Side-chain edits in a minibinder against 5-formyltetrahydrofolate cyclo-ligase

The site on this Hyphomicrobiales enzyme poses a problem of mixed chemistry. An exposed methionine lies among acidic side chains, with arginines nearby, and beyond them run strands and loops that offer nonpolar patches and bare backbone. A binder has to cover the nonpolar parts without leaving charged or polar groups stranded away from water. The starting design is a 63-residue minibinder with two helices.

Target sequence: MTPHSLNLEKQRVREAVLAARDALSAEFRMAASDAIEQRVAESLPQISQAIVSGYLSIRSEVNPRDLMQQLADRGHRLCVPAIVAGELEFRQLEAGALLQPQGFGTAAPGPDVAVLRPDIMLVPLAAFDRQGGRMGYGKGFYDRAIARFRADGAPLMTIGLAFSVQEVGAVPMSDHDEPLDMIVTECSTFHRL

Starting binder sequence: MSEEEKRRRLAIYAVANEIINDAGDELADLDEELGDPELYQIVYKLRDAASDIRKLYKKEARK

Structure prediction before any mutation:
Amino acid sequence: MTPHSLNLEKQRVREAVLAARDALSAEFRMAASDAIEQRVAESLPQISQAIVSGYLSIRSEVNPRDLMQQLADRGHRLCVPAIVAGELEFRQLEAGALLQPQGFGTAAPGPDVAVLRPDIMLVPLAAFDRQGGRMGYGKGFYDRAIARFRADGAPLMTIGLAFSVQEVGAVPMSDHDEPLDMIVTECSTFHRL
Amino acid sequence: MSEEEKRRRLAIYAVANEIINDAGDELADLDEELGDPELYQIVYKLRDAASDIRKLYKKEARK
């Protein structure tokens, strides 16, 4: 598949799945978010004081805020991505942090906070498949960050958070797309083989 | 409290959470044009309020 043809296919899939996600009711989202939180908590390795990257959700994304707070209460350190020169830099997130807009509807702590390397990444996505394929929003930020961390020789666990309606049969993937280790929805946990 | 009343309260909390998050999203979009950190702090306070509503939801669901 040519790069142009792959991008058009990705756009079509993304648009369809995001429309389905937007159509979910408030009641469904609330119950689903609780179920996702519980499933992630059950799936985490038994390690103390891990560094966990989360994200400040936008639009109809799965909102990990309460999960992130629960993990912090358990002694884990939190970080969230900032965009620096077109790449993700993961900055420590503490209670009461002053957040600065980063563009694209996102925000992060300022550049004076600690930069962390996550042991566990909570990853937003538009579409996913059962093999760990994921489709983001078209900028490749997470793919490059995951590739960078996977190359540094330290363990990394990547967990996609999604609603079940975001599942597709197969995500169109290129050599630059990084699969996730695990994907958690309100009704299932999928492990990459 | 009846099961019907419990379901109604849960639905109200879910809708309230959505209303507040939607307001935050709209303000964040407006702030993207301004780039005003003070306005974004208001967006973040709305997210905190939505999180508080989610706590009310969880408390009610566990009854």

All structures here are computed, and every effect on binding is a prediction drawn from them, not a measurement. Each variant is made from, and compared with, the best design so far, called the parent sequence. All edits are in the binder.

1. The edits I19T and D22N are together predicted to be harmless. Both sit on the binder's first helix, and neither position keeps a steady contact with the target before or after. Binder Glu18 gains a salt bridge to target Arg29 and a hydrogen bond to the backbone of target Ala26, but these bring no net advantage. The parent sequence stays as it is.

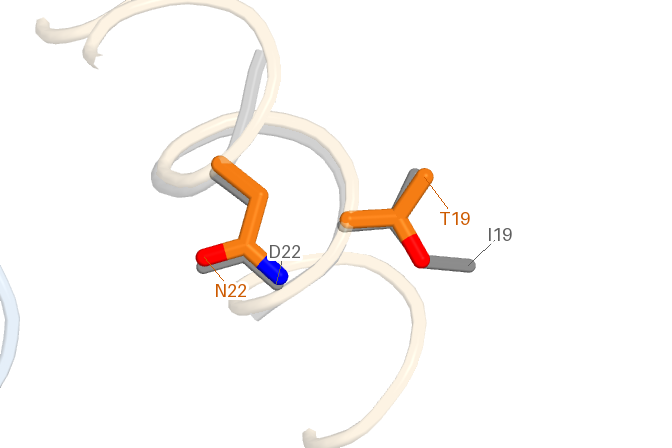
I19T and D22N, with old side chains in gray and new ones in orange; target residues, blue in these close-ups, are too distant to be drawn here. Throughout, dashed lines are the polar contacts of just the one model drawn; the text counts only contacts that most of the models share.

2. S51N, on the second helix, is predicted to be neutral. The serine hydrogen-bonds to target Asp66, whereas the longer asparagine bonds to target Asn63 and rests against Arg65. Binder Tyr40 and Arg47 gain hydrogen bonds to the target backbone around Gly105, while binder Ala11 and Ala14 lose packing against the target helix. The gains and losses appear to cancel, and the edit is not kept.

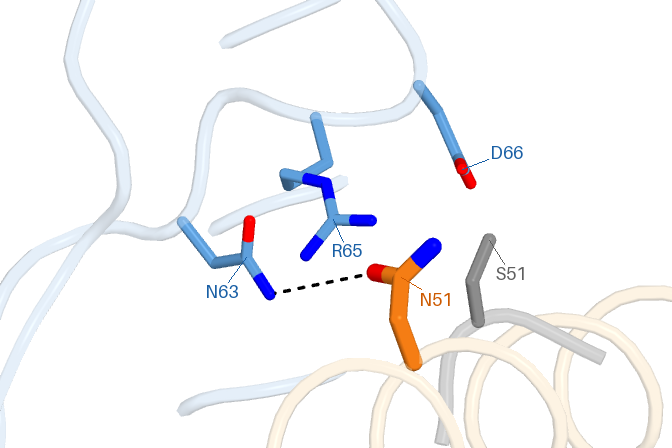
S51N with target Asn63, Arg65 and Asp66.

3. Combining E18Y with Y57L is predicted to be very harmful. In the parent sequence, binder Glu18 lies against target Ala26, and binder Tyr57, late in the second helix, lies against target Met30. The variant cannot be placed reliably on the target, so its contacts are unknown. Either a bulky ring beside Ala26 or the loss of a ring beside Met30 could be responsible. Both edits are discarded.

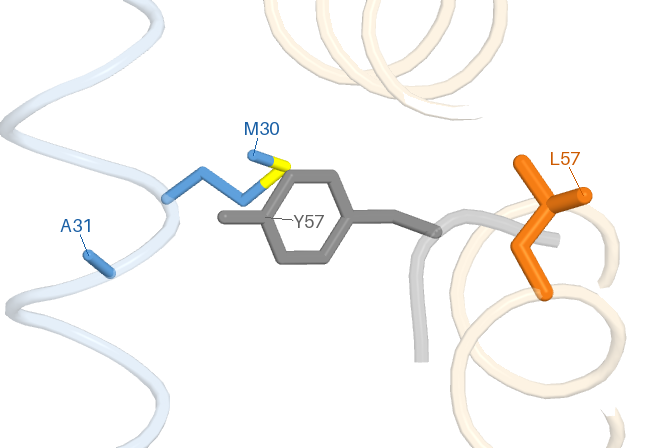
Y57L with target Met30 and Ala31.

4. The pair D25N and R47Y is predicted to be harmful. Binder Asp25 originally sits against target Arg59, while binder Arg47 only grazes target Ser57 and Arg65. No dependable binding arrangement emerges for the variant. Removing a negative charge next to an arginine is a plausible cost, as is fitting a rigid ring in place of a flexible chain, but the two cannot be separated. The parent sequence is retained.

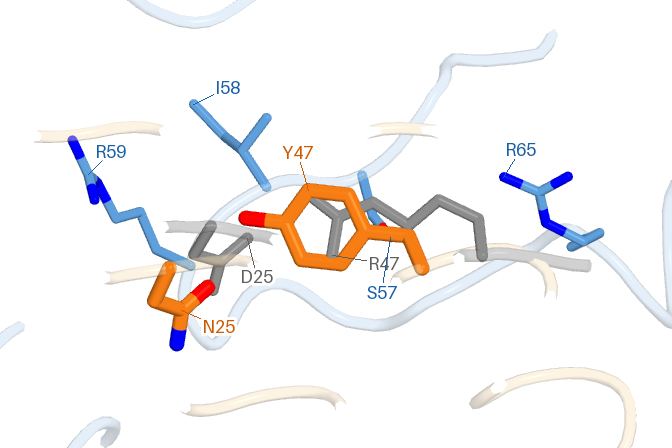
R47Y and D25N with target Ser57, Ile58, Arg59 and Arg65.

5. For Y13R with A14I, the predicted effect is strongly harmful. Binder Tyr13 has no lasting contact, but its neighbor Ala14 nestles against Ala26, Glu27 and Met30 of the target helix. The variant's position on the target is uncertain. A branched isoleucine may be too large where two helices approach so closely, although the new arginine could also contribute. Neither edit is kept.

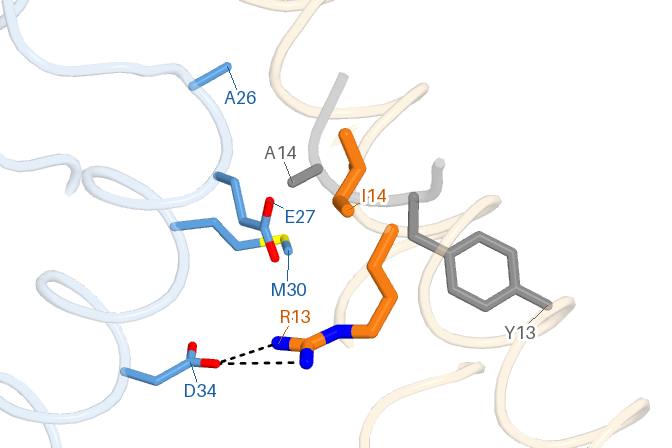
A14I and Y13R with target Ala26, Glu27, Met30 and Asp34.

6. S51D is predicted to be harmless. The hydrogen bond to target Asp66 disappears, and the new aspartate lies against target Arg65. Binder Arg54 loses its links to target Glu37 and Asn63, while binder Glu18 pairs with target Arg29 and binder Arg47 bonds to the backbone of target Gly105. As with asparagine, the serine's hydrogen bond seems replaceable. The parent sequence keeps Ser51.

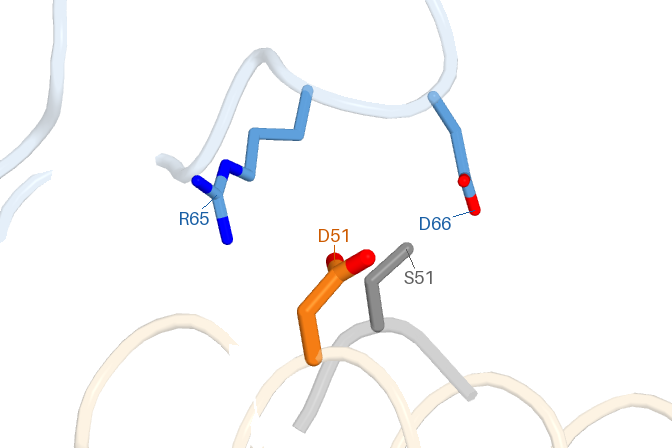
S51D with target Arg65 and Asp66.

7. Q41E and R54Q together are predicted to be harmful. Binder Gln41 touches target Leu98 and hydrogen-bonds to the backbone of Leu99. Binder Arg54 forms salt bridges with target Glu37 and Asp66, lies against Met30 and bonds to the backbone of Asn63. The variant has no trustworthy modeled complex. Glutamine cannot replace the positive charge between the acids, and glutamate puts a charge beside leucines, so either edit may be at fault. Both are dropped.

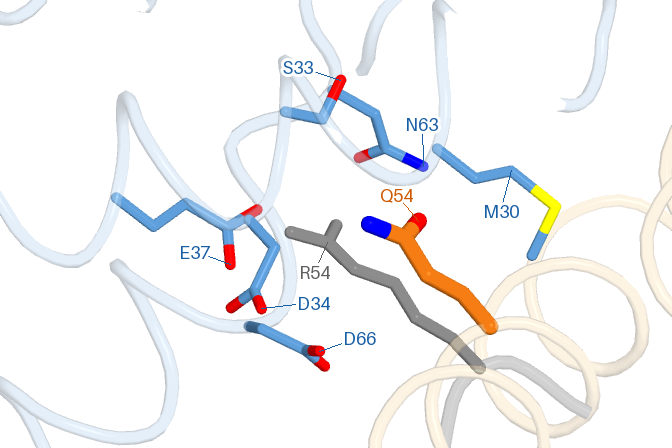
R54Q with target Met30, Ser33, Asp34, Glu37, Asn63 and Asp66.

8. With E18D, the predicted effect is neutral. The shorter acid still touches target Ala26 and adds a salt bridge to Arg29. Elsewhere, binder Glu26 pairs with target Arg59, and binder Tyr44 hydrogen-bonds to target Arg65. Such polar contacts may yield little because they compete with water. The edit is not carried forward.

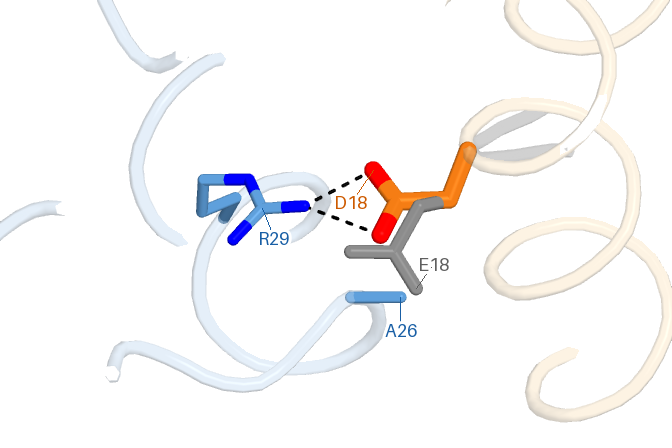
E18D with target Ala26 and Arg29.

9. V15A with E32N is predicted to be harmless. Binder position 15 loses a marginal contact with target Ala26. At the end of the first helix, Glu32 lies against target Phe104 and bonds to its backbone, whereas Asn32 bonds to the backbone of Gly105. Binder Tyr57 gains contact with target Glu27, and binder Arg54 with target Ser33, but binder Ala11 and Ala14 lose packing. The interface seems to shift without improving, and the parent sequence stands.

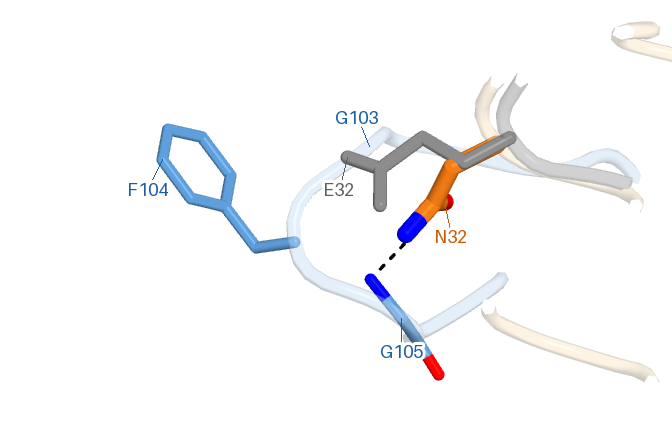
E32N with target Gly103, Phe104 and Gly105.

10. Y57L alone is predicted to be very harmful. The tyrosine's contact with target Met30 gives way to a complex that cannot be modeled with confidence. This edit is therefore enough to account for the result of variant 3, leaving the effect of E18Y unknown. Leucine is hydrophobic too, so the position probably needs the reach or flat face of an aromatic ring, a common partner for methionine sulfur. The edit is discarded.

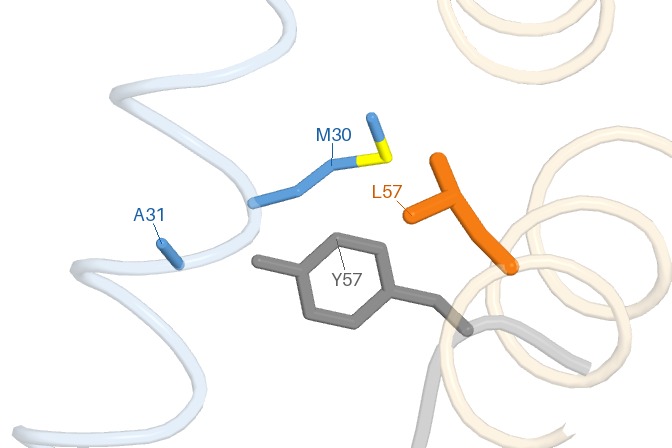
Y57L with target Met30 and Ala31.

11. The edits Q41M and Y57N are jointly predicted to be harmful. Methionine cannot make the hydrogen bond from binder Gln41 to the backbone of target Leu99, and asparagine removes the ring that covers target Met30. The variant's placement is again unreliable. The result agrees with a need for a ring at position 57, though it does not isolate that edit. The parent sequence is unchanged.

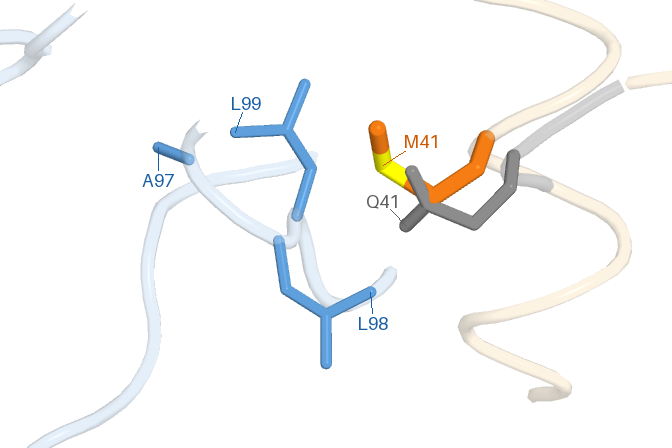
Q41M with target Ala97, Leu98 and Leu99.

12. Y57W is predicted to be very helpful. Where tyrosine rests only on target Met30, tryptophan spreads across Met30, Ala31 and Asp34, along one face of the target helix. Binder Arg54 loses its hydrogen bond to the backbone of target Asn63, but the broader ring seems to more than compensate. Together with the leucine result, this suggests that the patch rewards aromatic surface. The variant becomes the parent sequence.

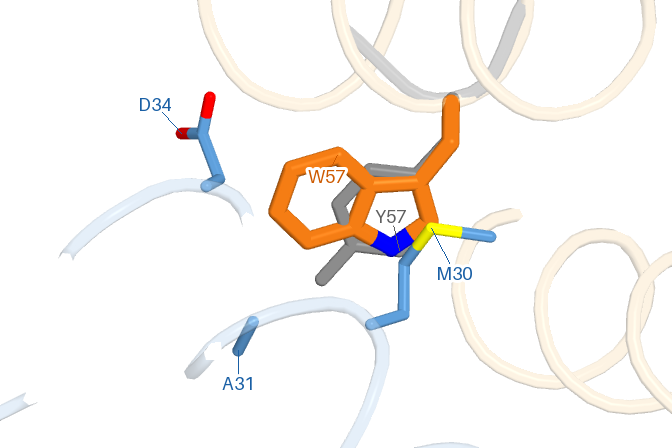
Y57W with target Met30, Ala31 and Asp34.

13. Y13E with R54Y is predicted to be severely harmful. Binder Tyr13 only brushes target Met30 in the parent sequence, while binder Arg54 bridges target Glu37 and Asp66. No convincing complex is obtained for the variant. Tyrosine would leave those acids without this positive partner, and Glu13 would add negative charge near an already acidic surface. Either could matter, and neither edit is kept.

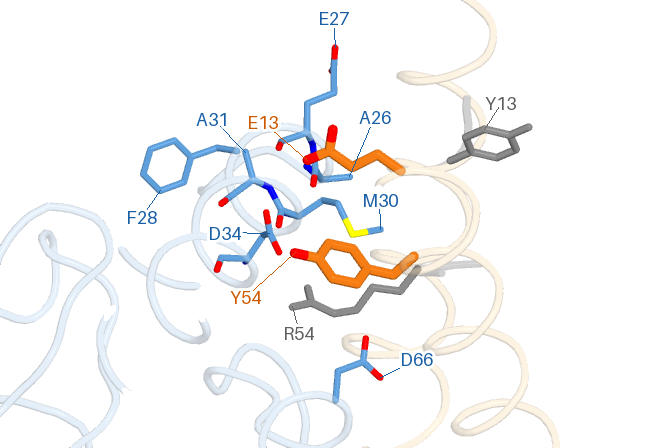
R54Y and Y13E laid onto the earlier design's pose, with target Ala26, Glu27, Phe28, Met30, Ala31, Asp34 and Asp66.

14. A strongly harmful effect is predicted for A14D with D25S. The edits replace the binder alanine tucked against target Ala26, Glu27 and Met30, and the binder aspartate beside target Arg59. The new contacts cannot be read with confidence. Asp14 would force a charge into a tight space next to Glu27, while Ser25 gives up a charge that complements the arginine. The cause remains unassigned, and the parent sequence is retained.

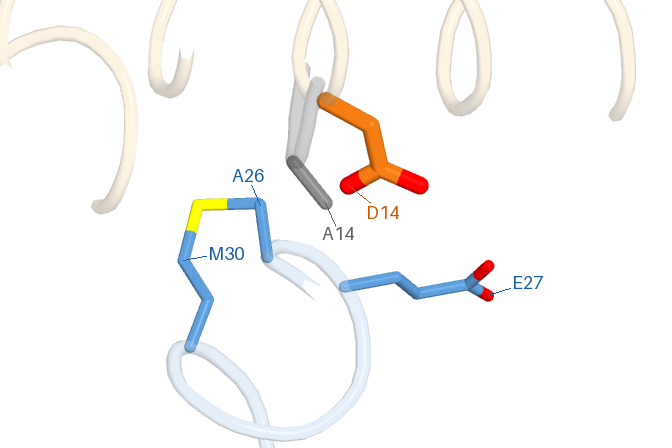
A14D with target Ala26, Glu27 and Met30.

15. L27V and E32D together are predicted to be helpful. Binder position 27 has no steady target contact with either side chain. Asp32 keeps the glutamate's hydrogen bonds to the backbone of target Phe104 and Gly105 and its contact with Gly103, but no longer packs against Phe104. Binder Ala28 now meets target Gly105. A shorter acid may let the helix settle closer to this loop, though an indirect effect of the valine is also possible. Both edits enter the parent sequence.

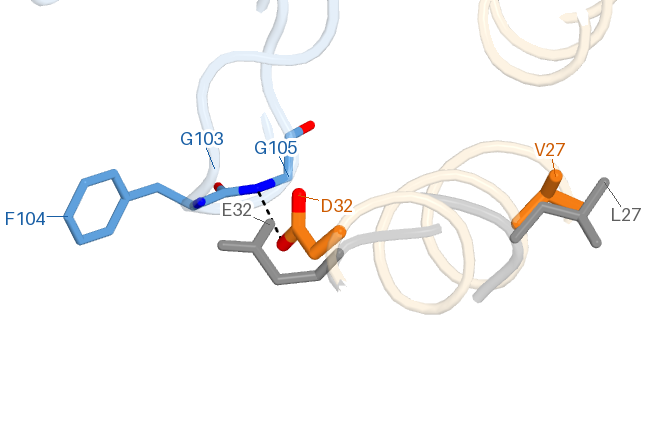
E32D and L27V with target Gly103, Phe104 and Gly105.

16. The pair Y44D and R54K is predicted to be helpful. Binder Tyr44 lies against target Leu56, Arg65 and Leu99. Asp44 gives up Leu56, keeps Leu99, and gains a salt bridge and a backbone hydrogen bond with Arg65. Lys54 preserves the arginine's packing and its salt bridges to target Glu37 and Asp66, although binder Lys58 loses its bridge to Asp66. The new charge pairing at Arg65 is a plausible source of the gain, but neither edit is tested alone. Both are carried forward.

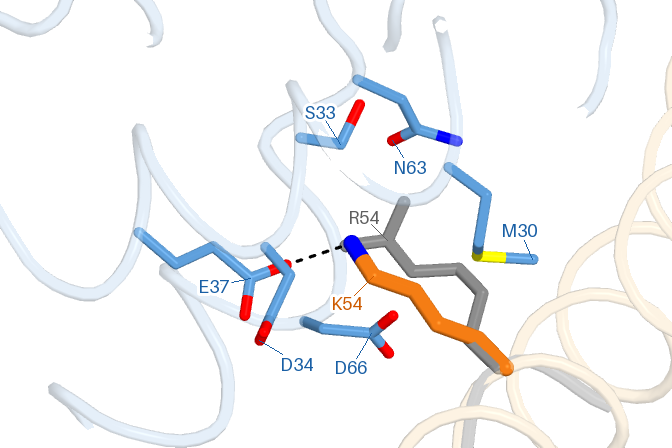
R54K with target Met30, Ser33, Asp34, Glu37, Asn63 and Asp66.

17. N21H is predicted to be neutral. Asn21, on the binder's first helix, only skims target Asn63. Histidine also reaches toward target Ser57 and Arg59, but just as lightly, and binder Tyr40 loses its packing against target Pro101. The ring appears to find no firm seat, and the edit is not adopted.

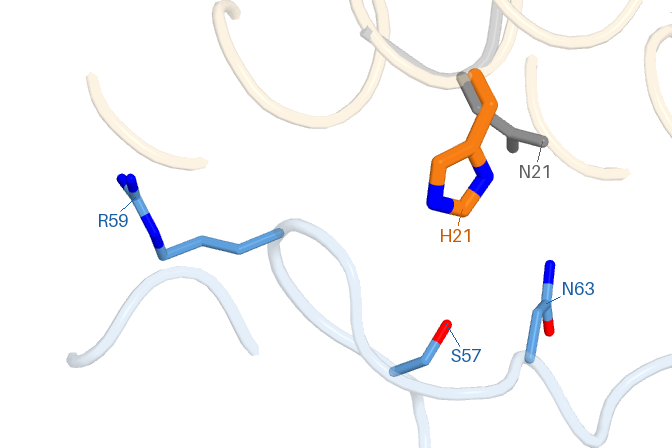
N21H with target Ser57, Arg59 and Asn63.

18. The edit Y13F is predicted to be harmless. Either ring makes only glancing contact with target Met30, so the tyrosine hydroxyl appears dispensable. This conservative change does not reveal whether the charged residues tried earlier at this position carry a cost of their own. The parent sequence keeps Tyr13.

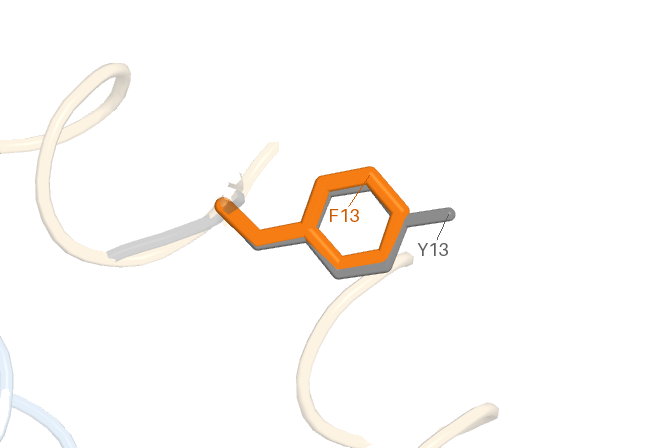
Y13F, with no target residue close enough to be drawn.

The best design overall is variant 16, which carries L27V, E32D, Y44D, R54K and Y57W. It is predicted to bind far better than the starting design, and its interface is modeled with confidence.

Final binder sequence: MSEEEKRRRLAIYAVANEIINDAGDEVADLDDELGDPELYQIVDKLRDAASDIKKLWKKEARK

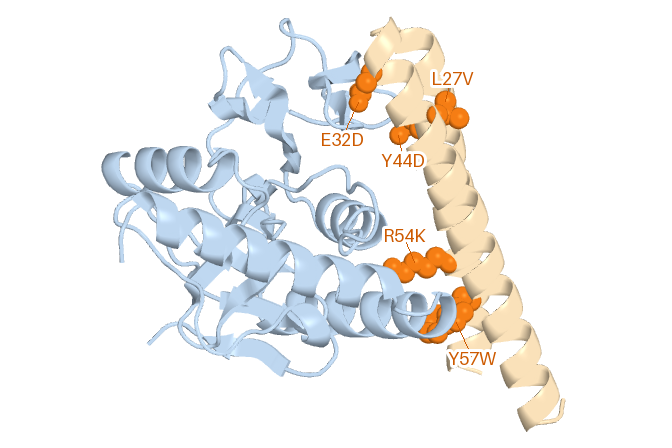
The final complex, with the target in pale blue, the binder in pale orange and side chains that differ from the start as orange spheres.

For this target, the predictions most clearly favor a large aromatic residue at binder position 57, with tryptophan covering target Met30, Ala31 and Asp34. Leucine should be avoided there, and probably asparagine too. On the same target helix, they suggest a small residue at binder position 14, although isoleucine and aspartate are tested only alongside other edits.

Around this patch, the predictions favor complementary charges. These are lysine or arginine at binder position 54 for target Glu37 and Asp66, supported by binder Lys58 and Arg62 against target Glu37 and Asp34, and acids at binder positions 44 and 48 for target Arg65. At the far end, binder Asp32 holds the backbone of target Phe104 and Gly105, while binder Tyr40 covers target Leu99, Pro101 and Ala107.

On the evidence of paired edits only, it seems prudent to avoid neutral residues at binder position 54 and to retain Asp25 beside target Arg59 and Gln41 beside target Leu98. Binder positions 15, 19, 21, 22 and 51 tolerate the changes tried, and extra polar contacts alone do not reliably improve predicted binding.